Designing an antibody Fv against a Sulfolobaceae Rieske domain-containing protein

A glutamine on a strand near the start of the target sequence meets three loops of the starting antibody. The target is a Rieske domain-containing protein from Sulfolobaceae, possibly one domain of it. Every structure and binding effect here is computed, not measured.

Target sequence: MLTFTQINGYPVMVYNKDGINYYWLAGCPHKKRPLNDAKVYDDKIECPFHHAVFSLISGELLTPPKSKTPCINCKLVRIIVSNDKISFEGEPFIPQLPDKKS

Starting design: VH: EVQLVQSGAEVKKPGSSVKVSCKASGGTFSSYNISWVRQAPGQGLEWMGVIYPEQDIANYAQKFQGRVTITADESTSTAYMELSSLRSEDTAVYYCARLGLSDNTLLYWGQGTLVTVSS VL: NFMLTQPHSVSESPGKTVTISCTRSSGNINFQQIQWYQQRPGSAPTTVIYENNKRMSGVPDRFSGSIDSSSNSASLTISGLKTEDEADYYCQSTDFLENLQVFGGGTKLTVL

Antibody residues carry H: for the heavy chain or L: for the light chain, and target residues, such as that glutamine, Gln6, have no prefix. Numbering is sequential along each chain.

1. How does H:Y52L + H:D103S stack up against the starting design on predicted binding? Result: Far behind it. H:Tyr52 in CDR-H2 hydrogen-bonds to Gln6 and rests against Asn8 and Gly9, while H:Asp103 in CDR-H3 bonds to Gln6 and the backbone of Asn8 and Gly9. The variant cannot be placed reliably on the target, perhaps because this polar network is disrupted.

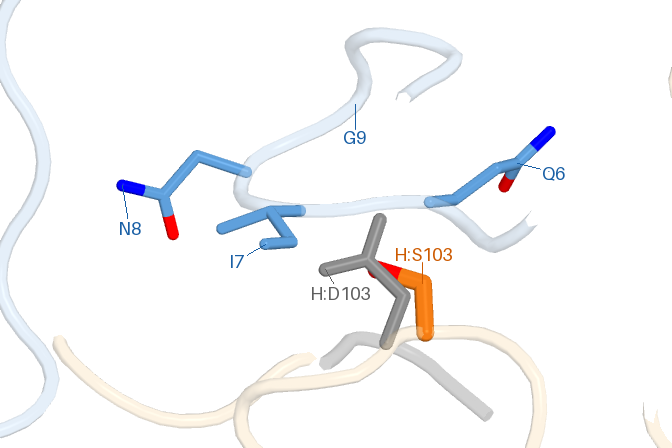
H:D103S near Gln6, Ile7, Asn8 and Gly9, with the old side chain gray, the new one orange and target residues blue. These views use one predicted model apiece and draw its polar contacts as dashes; a bond that most other predictions lack is treated as absent in the text.

2. What does H:Y52R + H:N104R do to the modelled strength of the complex? Result: Weakens it greatly. The substitutions remove the tyrosine ring and the CDR-H3 amide that hydrogen-bonds to Thr5. No dependable pose emerges, and two long, charged side chains may fit poorly against this uncharged stretch.

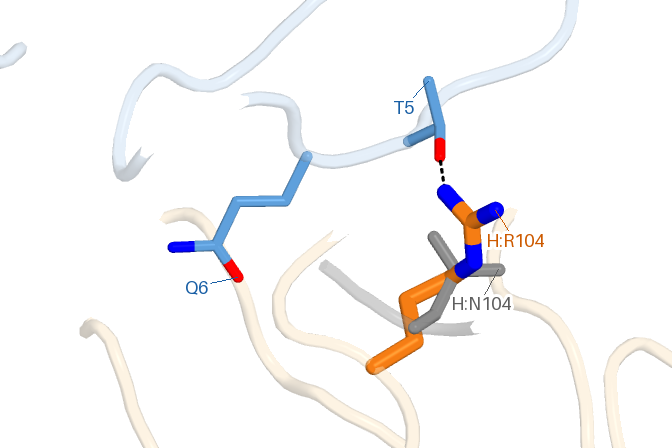
H:N104R beside Thr5 and Gln6.

3. Does H:N33S + L:F96T cost anything in predicted binding? Result: Yes, a great deal. H:Asn33 in CDR-H1 hydrogen-bonds to Asn8, and L:Phe96 in CDR-L3 lies against Pro11 and Asn36. The smaller replacements may fall short of these partners, though the variant's placement is uncertain.

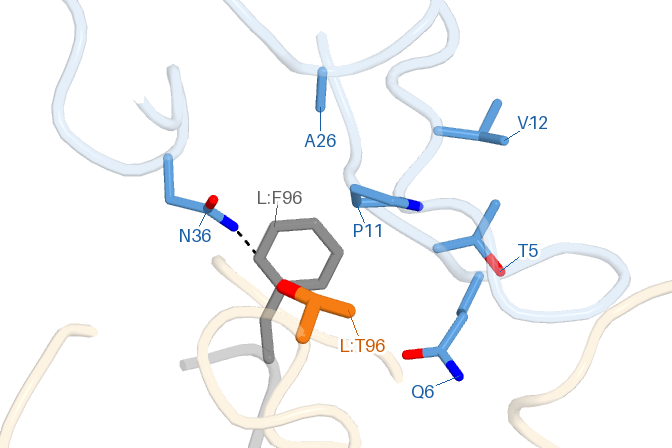
L:F96T near Pro11, Ala26 and Asn36.

4. Is computed binding diminished in the H:S30E + H:S31Y variant? Result: Yes, sharply. Both CDR-H1 serines only graze Lys85, and the variant has no trustworthy pose. Such marginal contacts do not explain the loss.

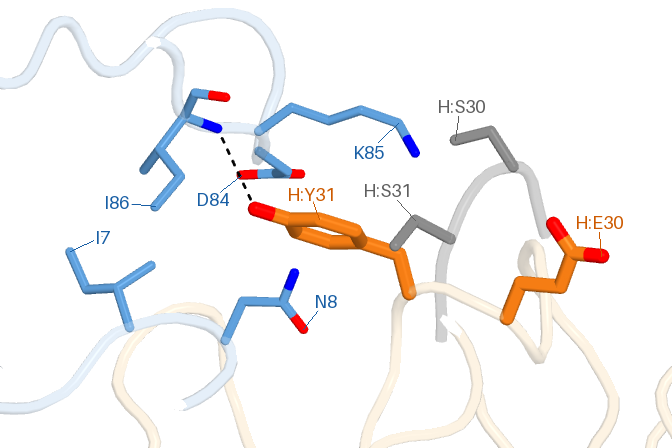
H:S30E + H:S31Y near Asn8, Asp84 and Lys85.

5. What is the predicted effect of H:L101P + H:S102L on binding? Result: Positive. In CDR-H3, H:Leu101 touches Ile7, Val81 and Asp84, of which proline keeps only Asp84. The new H:Leu102 takes over Val81, giving up the serine's hydrogen bond to Thr5. Gln6 loses its bonds to H:Tyr52 and H:Asp103 but gains one to the L:Phe96 backbone. Proline may stiffen the loop while leucine covers nonpolar surface. Both substitutions are carried forward.

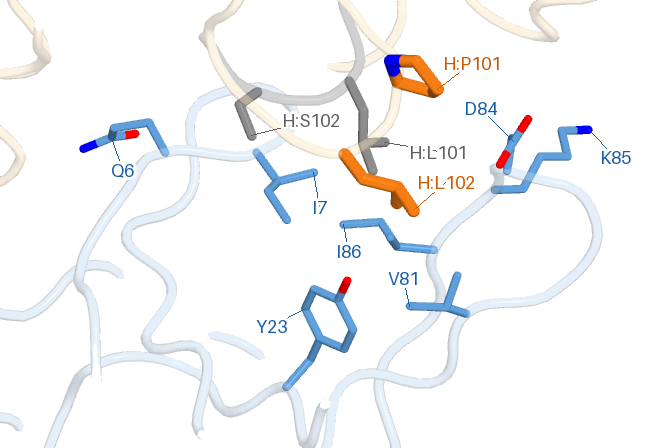
H:L101P + H:S102L near Ile7, Val81 and Asp84.

6. Is L:F31R + L:T94Y expected to gain affinity? Result: Yes, predicted affinity improves. L:Arg31 in CDR-L1 keeps the phenylalanine's backbone pairing and packing with Phe4, and adds hydrogen bonds to the backbone of Asn36 and Ala38. L:Tyr94 in CDR-L3 extends the threonine's Gln6 contact to Thr5, and H:Tyr52 regains its bond to Gln6. Longer reach at either position may be responsible, and both substitutions are kept.

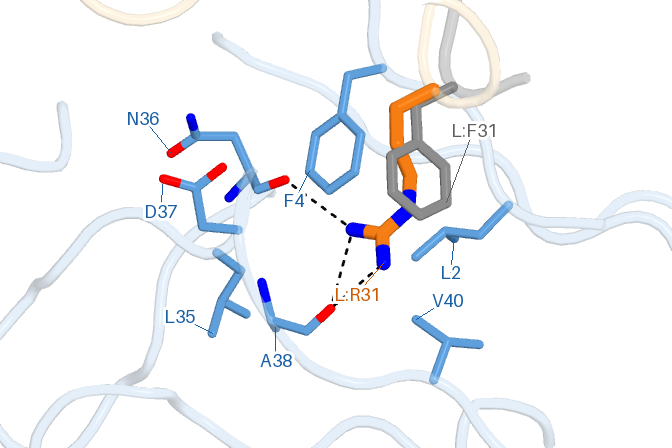
L:F31R near Phe4, Asn36 and Ala38.

7. How does L:R31L + L:L97I compare with the best design so far on modelled binding? Result: Far behind it. Leucine cannot form the arginine's side-chain hydrogen bonds, and isoleucine reshapes a CDR-L3 contact with Pro34 and the target's own Leu97. Without a reliable pose, either could be the cause.

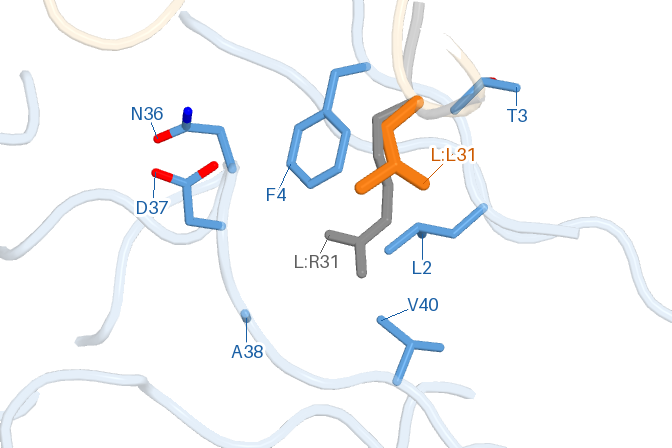
L:R31L near Phe4, Asn36 and Ala38.

8. What does H:P101N + L:R31S do to the predicted strength of the complex? Result: Weakens it severely. The proline against Asp84 and the arginine reaching Asn36 and Ala38 are both gone. A looser loop and shorter reach are plausible reasons, but the new contacts are uncertain.

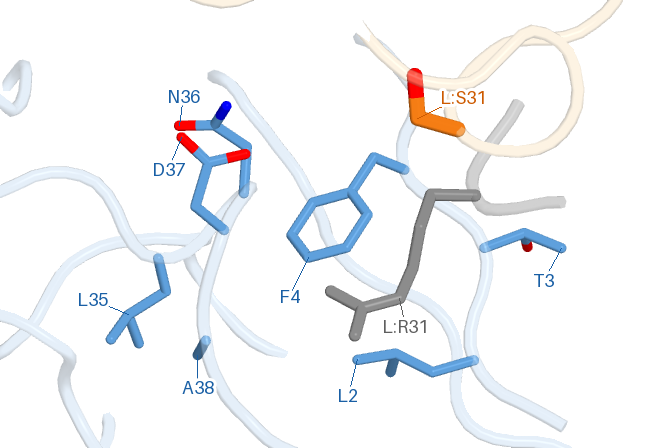
L:R31S near Phe4, Asn36 and Ala38.

9. Does H:Q55R + H:D103G cost anything in computed binding? Result: No, it gains binding. Where H:Gln55 in CDR-H2 simply rests on Asn8, arginine also hydrogen-bonds to the backbone of Asn8 and Gly9 and lies along Tyr10. H:Asp103 by now only brushes Gln6, whereas glycine bonds to it through its backbone. Bonds also form from H:Glu54 to Asn8 and from H:Asn104 to Thr5, while L:Arg31 trades its Ala38 bond for contact with Val40. Arginine's donors suit exposed backbone carbonyls, and glycine may let CDR-H3 settle closer. Both are carried forward.

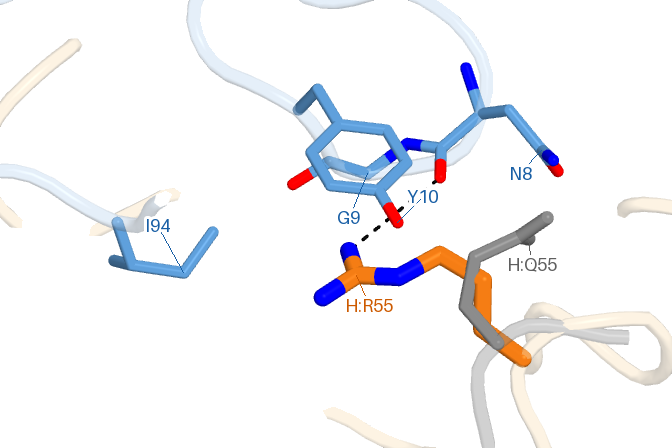
H:Q55R near Asn8, Gly9 and Tyr10.

10. Is predicted binding diminished in the H:N104T + L:L100A variant? Result: Yes, diminished. H:Asn104 hydrogen-bonds to Thr5 and Gln6, while threonine merely leans on Gln6, and L:Gln33 stops packing against Thr3. The lost bonds are a likely cause. Neither L:Leu100 nor alanine steadily touches the target, though an indirect effect is possible.

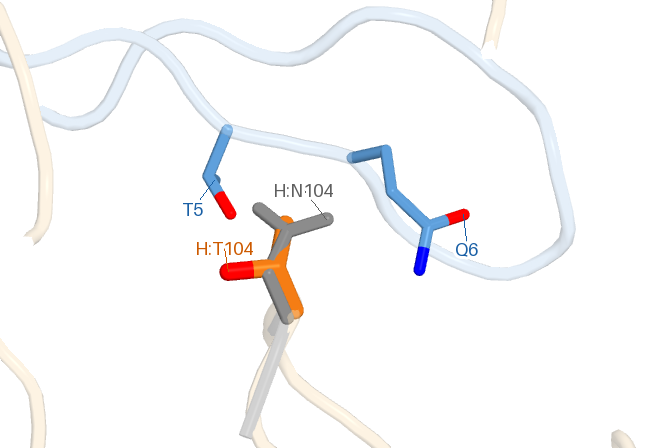
H:N104T beside Thr5 and Gln6.

11. What is the modelled effect of H:Y52H + L:L97E on binding, in brief? Result: Strongly negative. Histidine stays against Asn8 and Gly9 but loses the tyrosine's hydrogen bond and packing with Gln6. Glutamate swaps the leucine's packing against Pro34 and Asn36 for a bond to Asn36, and L:Phe96 also leaves Pro34. The new polar contact apparently cannot repay these losses.

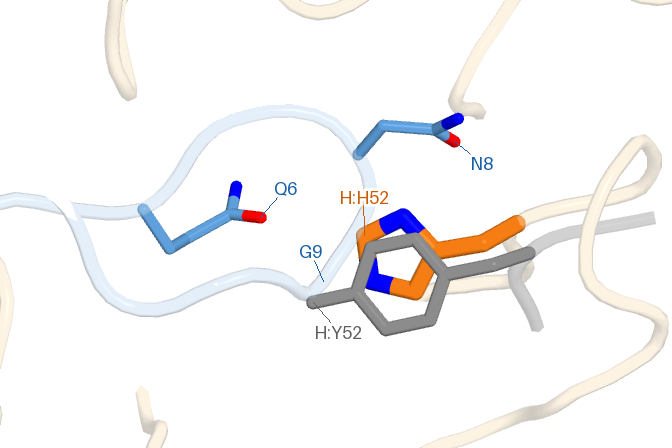
H:Y52H near Gln6, Asn8 and Gly9.

12. Is H:R55L + L:R31Q expected to gain affinity? Result: No, predicted affinity falls steeply. Leucine cannot copy the side-chain bonds of H:Arg55 to Asn8 and Gly9, and glutamine may cover Phe4 and Val40 less well than L:Arg31. No credible pose is available to check either idea.

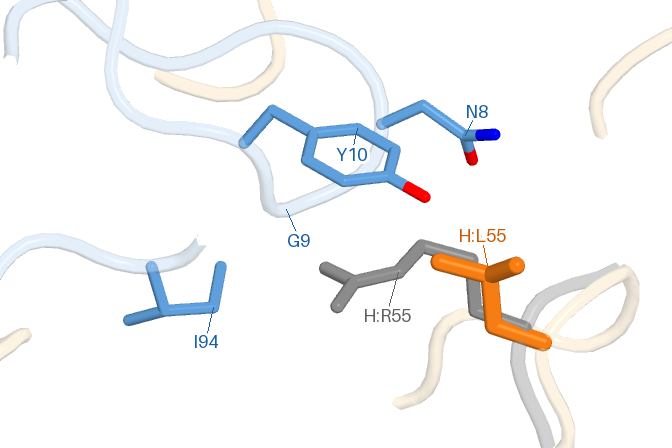
H:R55L, laid onto the earlier design's pose, near Asn8, Gly9 and Tyr10.

13. How does H:N104K + L:F96I stack up against the best design so far on predicted binding? Result: Far behind it. L:Phe96 now nestles among Phe4, Pro11, Ala26, Pro34 and Asn36, a patch that isoleucine may underfill. Lysine is probably a poor stand-in for the compact amide bonding to Thr5 and Gln6. The variant's pose is unresolved.

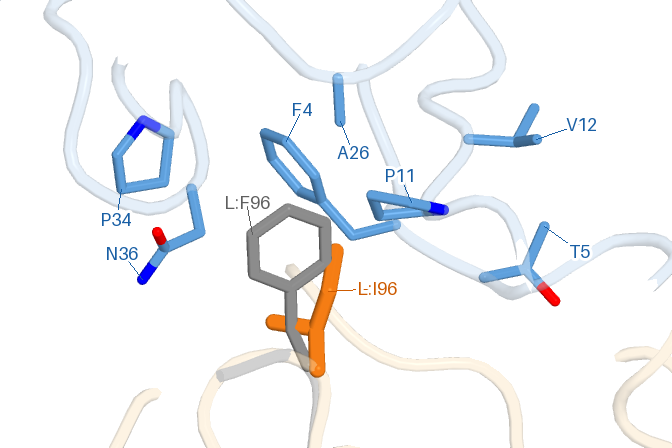
L:F96I among Phe4, Pro11, Ala26, Pro34 and Asn36.

14. What does L:N30E + L:Q32S do to the computed strength of the complex? Result: Nothing notable. Before and after, these CDR-L1 positions only skim Thr3, the first also Leu2, which probably explains their tolerance. L:Arg31 picks up contact with Leu2, but the substitutions are not kept.

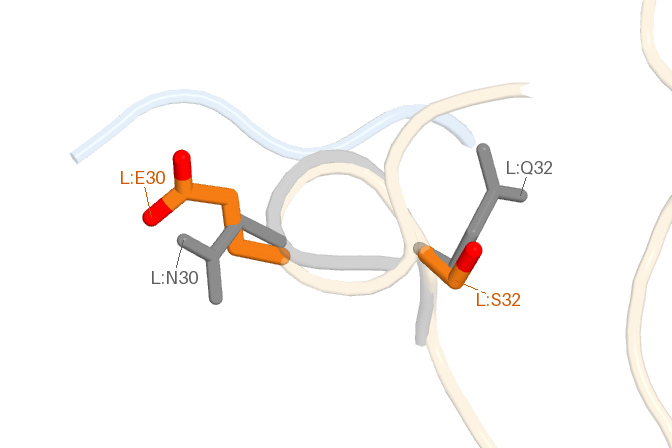
L:N30E + L:Q32S, with no target residue close enough to be drawn.

15. Does H:G103N + L:R31E cost anything in predicted binding? Result: Yes, much of it is lost. Asparagine may crowd the glycine's backbone approach to Gln6, while glutamate shortens the side chain beside Phe4 and Val40 and reverses its charge. With no reliable placement, both remain conjectures.

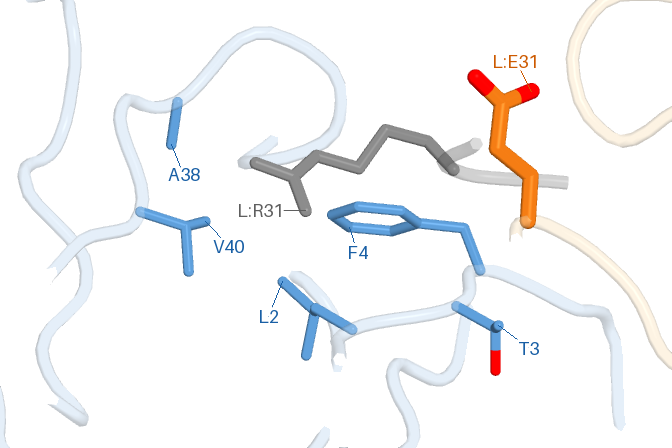
L:R31E near Phe4, Ala38 and Val40.

16. Is modelled binding diminished in the H:E54D + H:R55S variant? Result: Yes, greatly. The shorter aspartate loses the glutamate's bond to Asn8. Serine still bonds to the Asn8 backbone and touches Tyr10, but lacks the arginine's Gly9 bond and Asn8 packing. New contacts elsewhere, including H:Ile57 against Gly9, seem not to compensate.

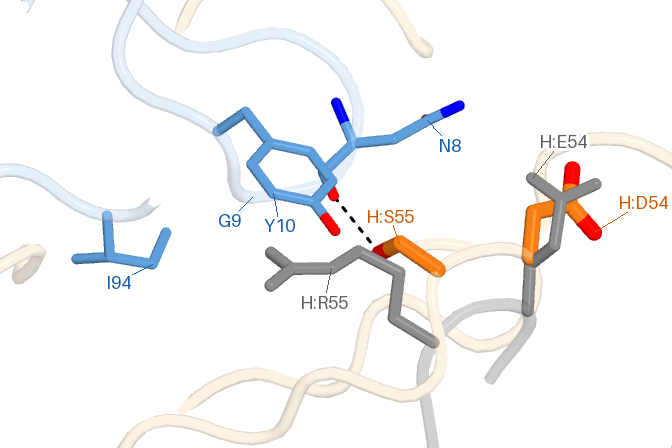
H:E54D + H:R55S near Asn8, Gly9 and Tyr10.

17. What is the predicted effect of H:E54S + L:D95E on binding? Result: Neutral. Serine gives up the bond to Asn8, and neither L:Asp95 nor its replacement steadily contacts the target. That bond thus seems dispensable, which points to the arginine as the greater loss in variant 16. Neither substitution is kept.

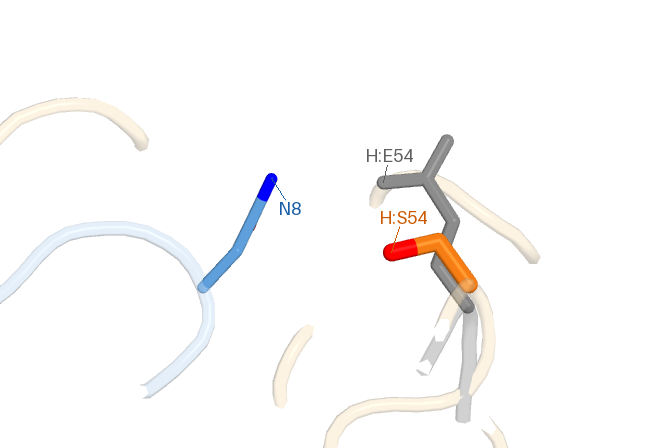
H:E54S beside Asn8.

The best design overall is variant 9, which carries H:Q55R + H:L101P + H:S102L + H:D103G + L:F31R + L:T94Y. Its interface is modelled with confidence, and it is predicted to bind far better than the starting design.

Final design: VH: EVQLVQSGAEVKKPGSSVKVSCKASGGTFSSYNISWVRQAPGQGLEWMGVIYPERDIANYAQKFQGRVTITADESTSTAYMELSSLRSEDTAVYYCARLGPLGNTLLYWGQGTLVTVSS VL: NFMLTQPHSVSESPGKTVTISCTRSSGNINRQQIQWYQQRPGSAPTTVIYENNKRMSGVPDRFSGSIDSSSNSASLTISGLKTEDEADYYCQSYDFLENLQVFGGGTKLTVL

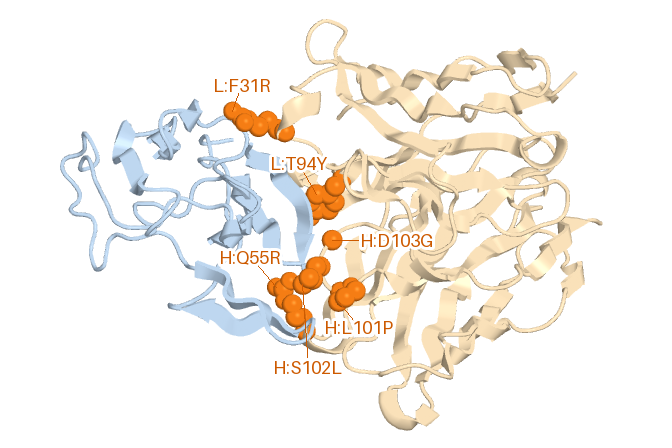
The whole final complex, with the target pale blue, the binder pale orange and side chains that differ from the start as orange spheres.

What does this target want from a binder? The predictions favor hydrogen bonds along the strand and loop from Thr3 to Gly9. These come from compact amides at H:Asn33, H:Asn104 and L:Gln33, the hydroxyl-bearing ring of H:Tyr52, the long donor side chain of H:Arg55, and the backbones of H:Gly103 and L:Arg31. Around them, the predictions favor close packing: aromatic L:Phe96 and aliphatic L:Leu97 by Pro34, L:Tyr94 over Thr5 and Gln6, the L:Arg31 side chain against Phe4 and Val40, H:Pro101 against Asp84, and H:Leu102 against Ile7 and Val81.

They disfavor replacing either arginine with a shorter side chain, giving up H:Tyr52 or L:Phe96, exchanging H:Asn104 for threonine or a long basic residue, and enlarging H:Ser30 and H:Ser31 together. H:Glu54, L:Asn30, L:Gln32 and L:Asp95 appear more forgiving. Because every variant pairs two substitutions, each single-position preference is an inference.